Interviewer: This site on a HicB family protein from Eubacteriales mixes glutamates and lysines with greasy side chains, across strands, helices and loops. How can an antibody Fv satisfy the charges while covering the hydrocarbon?

The target: MKNNYTYPAKIKRTVEEIVLEFVDFPNVIAIANSEEGLIEIAQEALALSILDCMDQGKEPPSASVVEEGAVYVHVWLPYYKNMAKEVYVKKTVTIPQWLDILAKENNVNFSACLVKGIKEELGI

The starting design: VH: EVQLVESGGGLVQPGGSLRLSCAASGFTFRRSWMHWVRQAPGKGLEWVARILPKRGYTRYADSVKGRFTISADTSKNTAYLQMNSLRAEDTAVYYCAKGDYANALSGLEVWGQGTLVTVSS VL: DIQMTQSPSSLSASVGDRVTITCRASQDVSLFGKNALAWYQQKPGKAPKLLIYWGSNLQSGVPSRFSGSGSGTDFTLTISSLQPEDFATYYCQQTATVPWTFGQGTKVEIK

Structure prediction before any mutation:
């Protein structure tokens, strides 16, 4: 089983959004409001499609060769293997009392803030 | 089971505000396109707004731009529609609906039951 | 904005009839050679149900008597043999550009 996959994609810009399709996965369409974030969405969509093929016992299609106008999207599949089953774990943490009081008074979601903070620290 | 449940509809005076909620379950909320679509009594469907919760990407119909705000709370698997400066023509059943992340332009595959908003004196 | 016009507004038919509903877009709704056009069924008091996407792709769980055809600006939903559960209002929708827009609907009634 391969871990690395690269497929050609085409991009079309409309007035309101950027749309990406994979030549070899015609039902896979990614959209973004701007160029920022489009490739991440495309990588996740591609990885989900490859994993779906494998769950059905099928090989993903061979990558086409596109001479011009293609963006090549690469995925390292192990990174994406747990993407469809996001699993949450409990962590016990301590915070300053003044912050706890303010957070509770403002209905802050501690779990969401912790996840955001960790992602920022990791640059993801 | 994929499910969307709307709430927060009711009677409100013109110029008033309401916040609708759409509680989602049975799918990865963060990686789904969430939409609001409304239907005035006896009329057709009108797309209102969408959001991608993962990225916060939003778009609005011109009829609601500047008055309505779509948002999402991924920790609660809930999308919201904040409706301000309500007008009589905003009277409708408001549906939330889900589009696919990996097949983004395939339409709205799952719909909630709708919640009625009535704007009247 | 892309305006979607359906025809007819209503029709009466009998069980077993072939029913055809048309939808015209004010602009071409193709992207990457695919038609960004969906069809929905709505029964009274219920939410719409997706039938067809990409102009002709049947949504999972939708009976094969439903089919979509057409390209560019002109599209057709066909029900090959109308069943009792098919009496409903049908909407087309373009998904090519924001704002997404629906046709005004076609009501299919029992004769």
């Amino acid at each position: 089983m391969k871990n690395n996959y690269t497929y050609p994609a085409k991009i079309k810009r409309t007035v309101e959004e950027i749309v990406l399709e994979f030549v070899d996965f015609p039902n896979v369409i990614a959209i973004a409001n701007s160029e920022e974030g489009l490739i991440e969405i495309a990588q996740e969509a591609l990885a989900l499609s490859i994993l779906d093929c494998m769950d059905q016992g099928k090989e993903p299609p061979s990558a086409s060769v596109v001479e011009e106008g293609a963006v090549y999207v690469h995925v390292w599949l192990p990174y994406y293997k747990n993407m469809a089953k996001e699993v949450y774990v409990k962590k016990t943490v301590t915070i300053p009392q003044w912050l706890d009081i303010l957070a509770k008074e403002n209905n802050v979601n501690f779990s969401a803030c912790l996840v955001k903070g960790i992602k920022e620290e990791l640059g993801i | 089971e994929v499910q969307l449940v709307e709430s927060g509809g009711g009677l409100v005076q013109p110029g008033g505000s309401l916040r609708l909620s759409c509680a989602a379950s049975g799918f990865t909320f963060r990686r789904s396109w969430m939409h609001w679509v409304r239907q005035a009594p006896g009329k057709g469907l009108e797309w209102v707004a969408r959001i991608l919760p993962k990225r916060g990407y939003t778009r609005y119909a011109d009829s609601v731009k500047g008055r309505f705000t779509i948002s999402a709370d991924t920790s609660k698997n809930t999308a919201y529609l904040q409706m301000n400066s309500l007008r009589a023509e905003d009277t409708a059943v408001y549906y939330c609906a889900k589009g696919d992340y990996a097949n983004a332009l395939s339409g709205l595959e799952v719909w909630g039951q709708g919640t009625l908003v009535t704007v009247s004196s | 904005d892309i305006q979607m016009t359906q025809s007819p507004s209503s029709l009466s038919a009998s069980v077993g009839d072939r029913v055809t509903i048309t939808c015209r877009a004010s602009q071409d709704v193709s992207l990457f050679g695919k038609n960004a056009l969906a069809w929905y069924q709505q029964k009274p008091g219920k939410a719409p149900k997706l039938l067809i996407y990409w102009g002709s792709n049947l949504q999972s769980g939708v009976p094969s008597r439903f089919s979509g055809s057409g390209s560019g600006t002109d599209f057709t939903l066909t029900i090959s043999s109308l069943q009792p559960e098919d009496f409903a209002t049908y909407y087309c929708q373009q998904t090519a550009t924001v704002p997404w827009t629906f046709g005004q609907g076609t009501k299919v009634e029992i004769k």

Designer: Bear in mind that every structure and binding effect here is computed, not measured. Numbering runs sequentially along each chain. Binder residues carry HC or LC, for heavy or light chain, and all others belong to the target.

Interviewer: Take HC N103D/L105F with LC V98T. HC N103 hydrogen-bonds to the backbone of N27, HC L105 lies against V19, I29 and I31, and LC V98 meets E16.

Designer: The mutant is predicted to bind worse than the start. The phenylalanine keeps the leucine's partners, but the threonine only grazes E16, and the N27 bond disappears, as does a backbone bond from HC A104 to I29. Aspartate cannot donate a hydrogen bond as asparagine does, which may contribute, though no replacement is isolated.

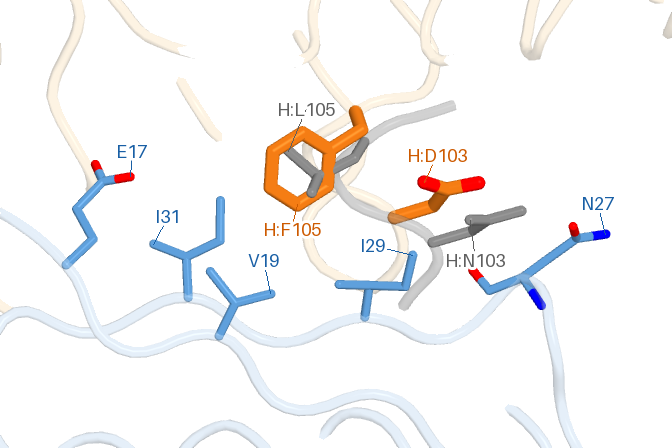
HC L105F and N103D near target V19, N27, I29 and I31, with old side chains gray, new ones orange and target residues blue. In every panel, a dashed line is a polar contact in that particular model; some don't hold up in repeat predictions, and the text doesn't count them.

Interviewer: What about LC G33R? That glycine has no lasting contact with the target.

Designer: Predicted affinity is about the same, so the start remains our reference. The arginine sits near K10, a like charge, and finds no partner. Small gains and losses elsewhere may cancel.

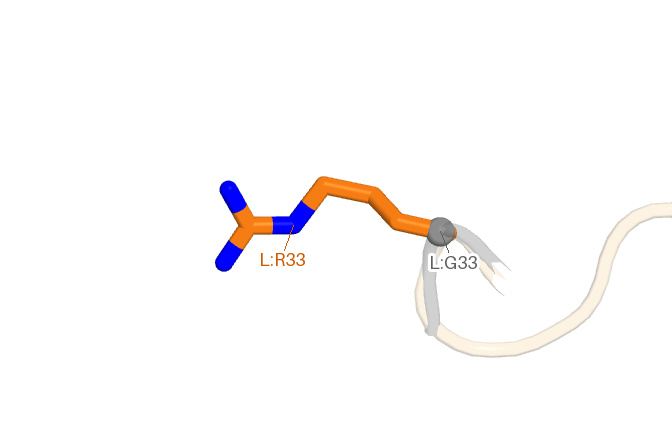
LC G33R, with no target residue close enough to be drawn.

Interviewer: In HC R59K/A102V, the arginine forms a salt bridge with E16, bonds to its backbone and touches N33. The CDR-H3 alanine touches A45 and pairs backbone to backbone with I29.

Designer: Predicted affinity rises, making this the best design so far. Lysine keeps both links to E16 and rests against it instead of N33. Valine preserves the backbone pairing while also reaching V28 and L48. Filling that hydrophobic space between strand and helix plausibly helps, but the replacements share the credit.

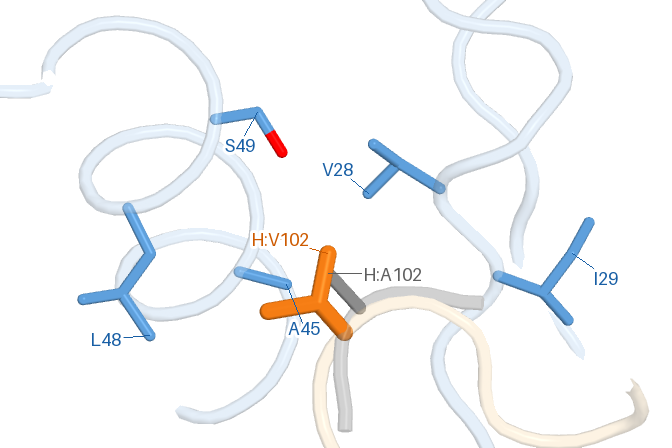
HC A102V among target V28, I29, A45, L48 and S49.

Interviewer: On that design, consider HC Y101N. The tyrosine lies against I41 and E44 and hydrogen-bonds to E44.

Designer: It scores below the best design so far. Asparagine loses those contacts and merely brushes L48. It is probably too small and polar to cover this face of the helix.

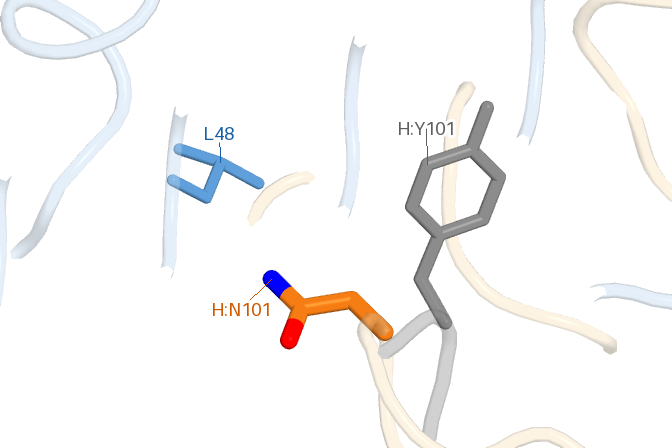
HC Y101N beside target L48.

Interviewer: And LC F32N? This CDR-L1 phenylalanine spans K10, I11, K12, V19, L20 and E21.

Designer: That replacement is predicted to diminish binding. Only the E21 contact survives. Despite their charged tips, lysine and glutamate have hydrocarbon stems, and a broad ring likely covers them and their greasy neighbours better than a small amide can.

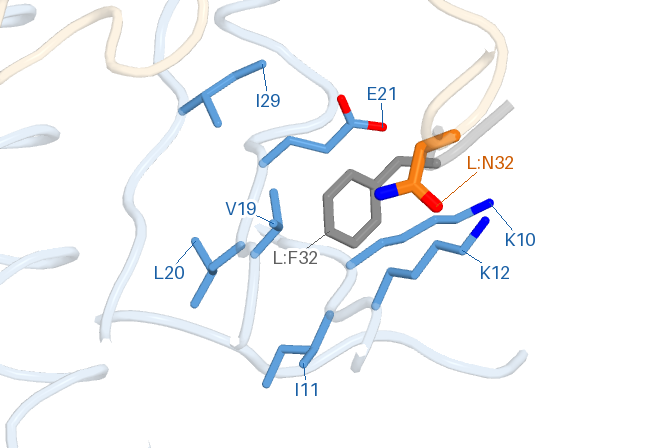
LC F32N with target K10, I11, K12, V19, L20 and E21.

Interviewer: Next is HC W33Y/R55Y/Y57Q. The tryptophan touches I31, the arginine pairs with E40 and touches G37 and I41, and the tyrosine rests on A32 and N33.

Designer: Predicted affinity hardly moves, and the mutant is set aside. HC Y33 bonds to the backbone of I31. HC Y55 lies along E40 and I41 and bonds to E44, while HC Q57 keeps the old contacts and adds a bond to the N33 backbone. These gains may be offset by the lost salt bridge or tryptophan packing.

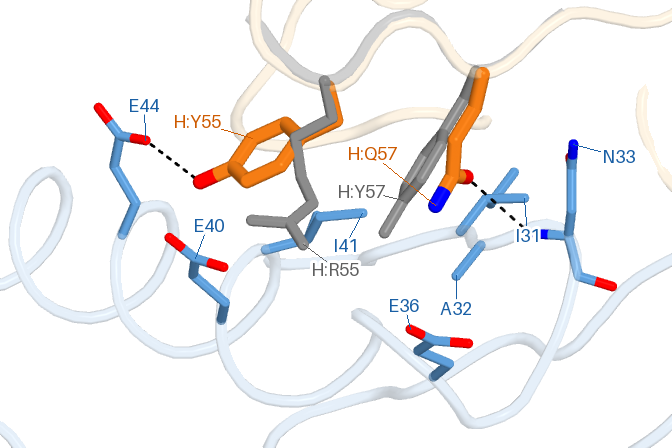
HC Y57Q and R55Y near target A32, N33, E40, I41 and E44.

Interviewer: How does HC R30D/W33V/A104Y fare? The arginine pairs with E86 but lies near K119. The tryptophan and alanine both touch I31, and the alanine's backbone bonds to I29.

Designer: Predicted affinity falls sharply. Neither the aspartate nor the valine holds any contact. The tyrosine keeps the alanine's interactions and bonds to E17, but HC N103 and HC L105 lose their packing with N27 and I31. Lost charge pairing, lost ring surface and a crowded CDR-H3 could each contribute.

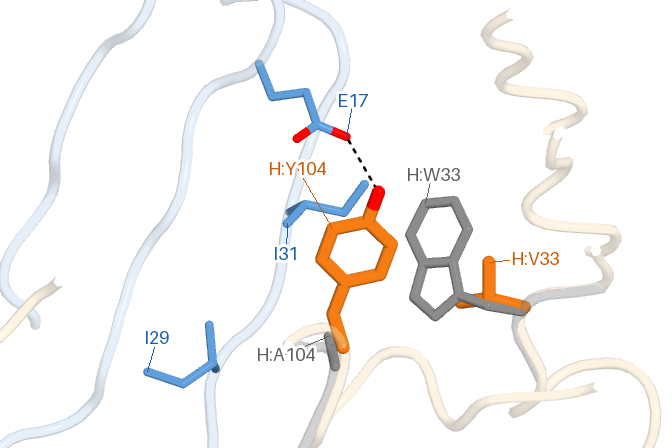
HC A104Y and W33V near target E17, I29 and I31.

Interviewer: Now HC R31L/Y57Q/Y101F. The arginine engages E86 and the backbone of M83. HC Y57 still rests on A32 and N33, and HC Y101 on I41 and E44, bonding to the latter.

Designer: This mutant is predicted to bind better and becomes the best design so far. Leucine only skims E44 and L48, and glutamine again bonds to the N33 backbone. Phenylalanine gives up the hydrogen bond but covers I41, E44, A45 and L48. Together with the asparagine result, that suggests the ring matters more than the hydroxyl, though the gain belongs to the whole set.

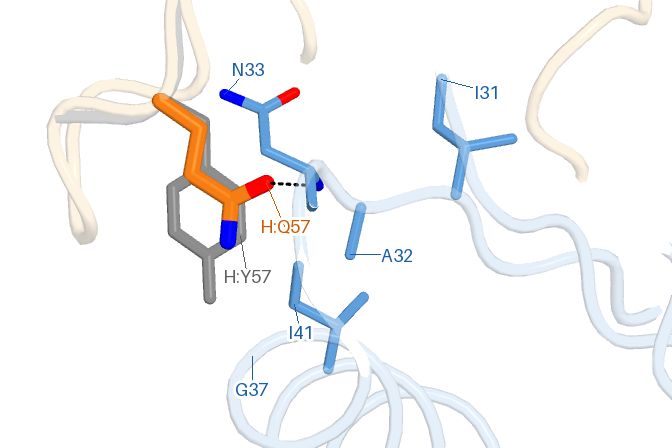
HC Y57Q near target I31, A32, N33, G37 and I41.

Interviewer: From there, take HC R50I with LC T97Q. The arginine forms a salt bridge with E17, and the threonine lightly touches T14 and E17.

Designer: It scores far below the best design so far. Isoleucine makes no lasting contact, and glutamine only brushes E17. Leaving that carboxylate without its positive partner is a likely cost, although the glutamine may contribute and polar links elsewhere also vanish.

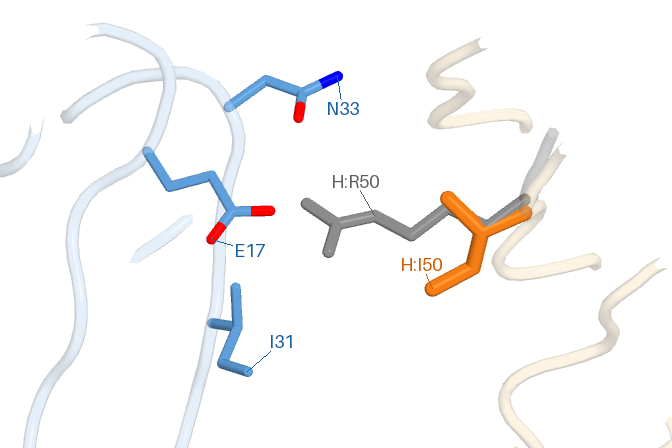
HC R50I with target E17, I31 and N33.

Interviewer: What of HC R50H/Q57E? It replaces the same E17 partner, plus the glutamine that contacts A32 and N33.

Designer: Predicted affinity is lower. Histidine, shorter and mostly neutral, just grazes E17 and I31. Glutamate keeps the glutamine's contacts but brings negative charge to an acidic region. Both mutants lacking HC R50 lose ground, which points to its salt bridge, though each carries another replacement.

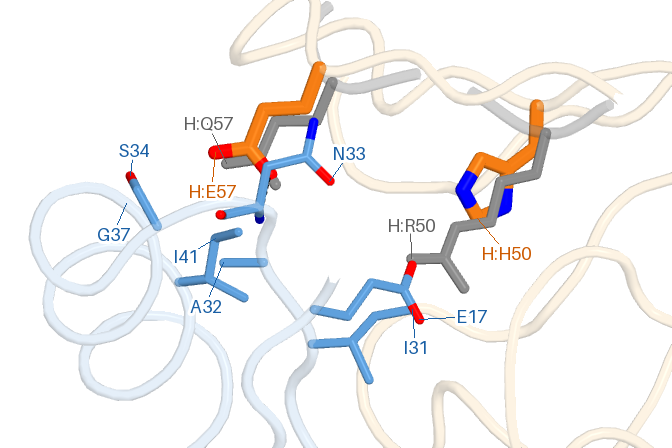
HC Q57E and R50H near target E17, I31, A32 and N33.

Interviewer: Consider HC R55K with LC L31G/F32V. The arginine now pairs with E40 and E44 and touches I41. The leucine meets K12, and the phenylalanine covers its strand patch.

Designer: The mutant is predicted to bind worse. Lysine keeps E40 and I41 but misses E44. Glycine hardly reaches K12, valine loses I11 and L20, and LC K34 loses its salt bridge to E21. Reduced coverage by CDR-L1 would fit the LC F32N result, but it isn't isolated here.

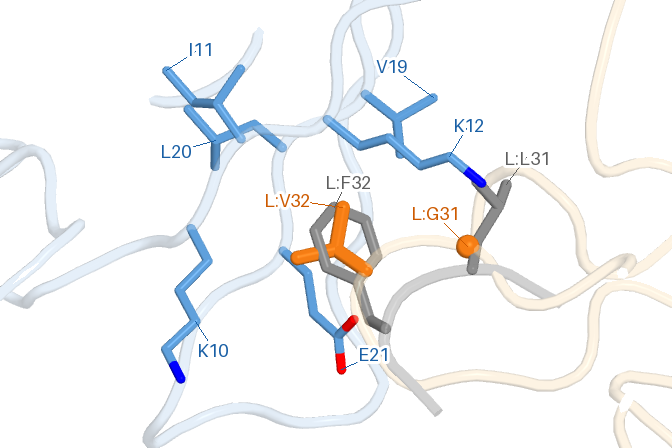
LC F32V and L31G with target K10, I11, K12, V19, L20 and E21.

Interviewer: And HC R55Y alone, replacing that arginine at E40, I41 and E44?

Designer: It is predicted to boost binding, giving a new best design so far. Tyrosine lies against E40 and I41 and bonds to the E40 backbone and to E44. A ring with a hydroxyl apparently suits this helix better than a flexible charge. The earlier mutant containing it showed no net gain, perhaps because of HC W33Y or its different background.

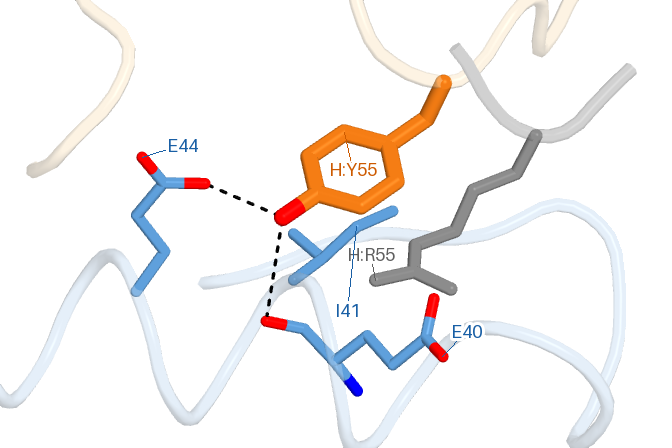
HC R55Y against target E40, I41 and E44.

Interviewer: Building on that, what does LC K34R do? The lysine pairs with E21 and bonds to the backbone of P26.

Designer: It scores about level, so lysine stays. Arginine makes the same interactions, suggesting that either positive side chain serves.

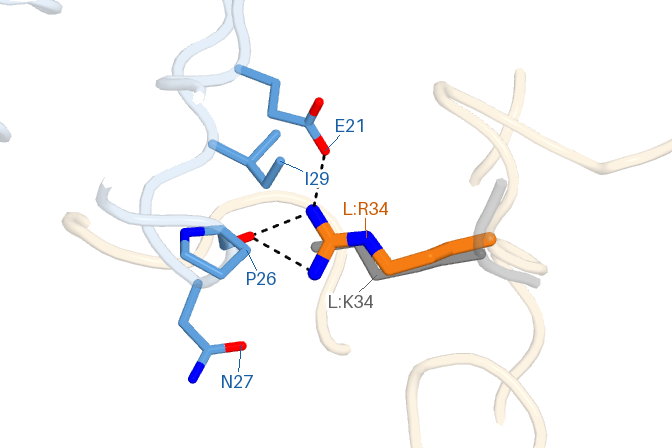
LC K34R near target E21, P26, N27 and I29.

Interviewer: In HC G26F/N103T, the glycine faintly touches Y88 and the asparagine rests against N27.

Designer: Predicted affinity is essentially unchanged, and neither replacement is kept. Phenylalanine meets N109, S111 and A112, and threonine bonds to the N27 backbone. The contacts don't explain why this brings no gain.

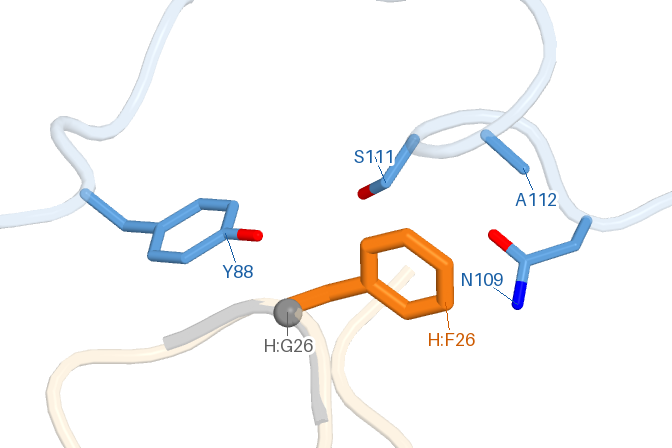
HC G26F near target Y88, N109, S111 and A112.

Interviewer: Which design comes out best overall?

Designer: The one carrying HC R31L/R55Y/Y57Q/R59K/Y101F/A102V, with the light chain unchanged. It is predicted to bind far better than the start, and its modelled interface is confident.

Its sequence: VH: EVQLVESGGGLVQPGGSLRLSCAASGFTFRLSWMHWVRQAPGKGLEWVARILPKYGQTKYADSVKGRFTISADTSKNTAYLQMNSLRAEDTAVYYCAKGDFVNALSGLEVWGQGTLVTVSS VL: DIQMTQSPSSLSASVGDRVTITCRASQDVSLFGKNALAWYQQKPGKAPKLLIYWGSNLQSGVPSRFSGSGSGTDFTLTISSLQPEDFATYYCQQTATVPWTFGQGTKVEIK

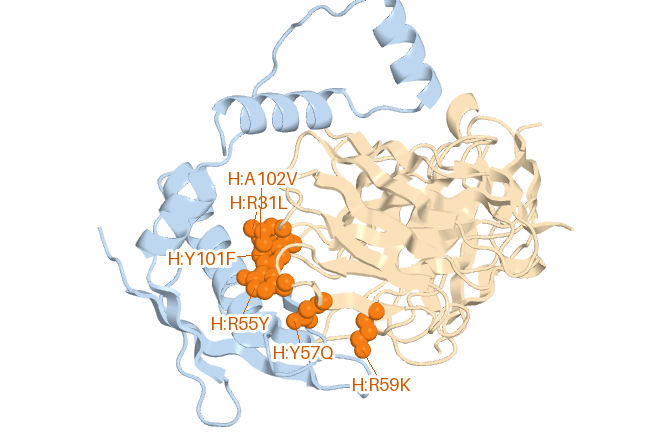
The whole final complex, with the target pale blue, the binder pale orange and side chains that differ from the start as orange spheres.

Interviewer: So what does this target want from a binder?

Designer: The predictions favor aromatic cover on the helix from E40 to L48, with phenylalanine at HC 101 and tyrosine at HC 55. Beside them, they favor a small hydrophobic residue such as valine at HC 102, with the CDR-H3 backbone paired to I29. The strand patch around K12 and V19 calls for a broad ring at LC 32.

Positive charge appears useful at particular spots: arginine at HC 50 for E17, lysine at HC 59 for E16, and lysine or arginine at LC 34 for E21. Glutamine at HC 57 and tryptophan at HC 33 fit too, though the evidence for these and for HC 50 and HC 59 comes from combined replacements.

The predictions argue against shrinking the rings at HC 101 and LC 32 and, less directly, against leaving E17 unpaired or adding acidic side chains. Extra contacts at the rim alone need not raise predicted affinity.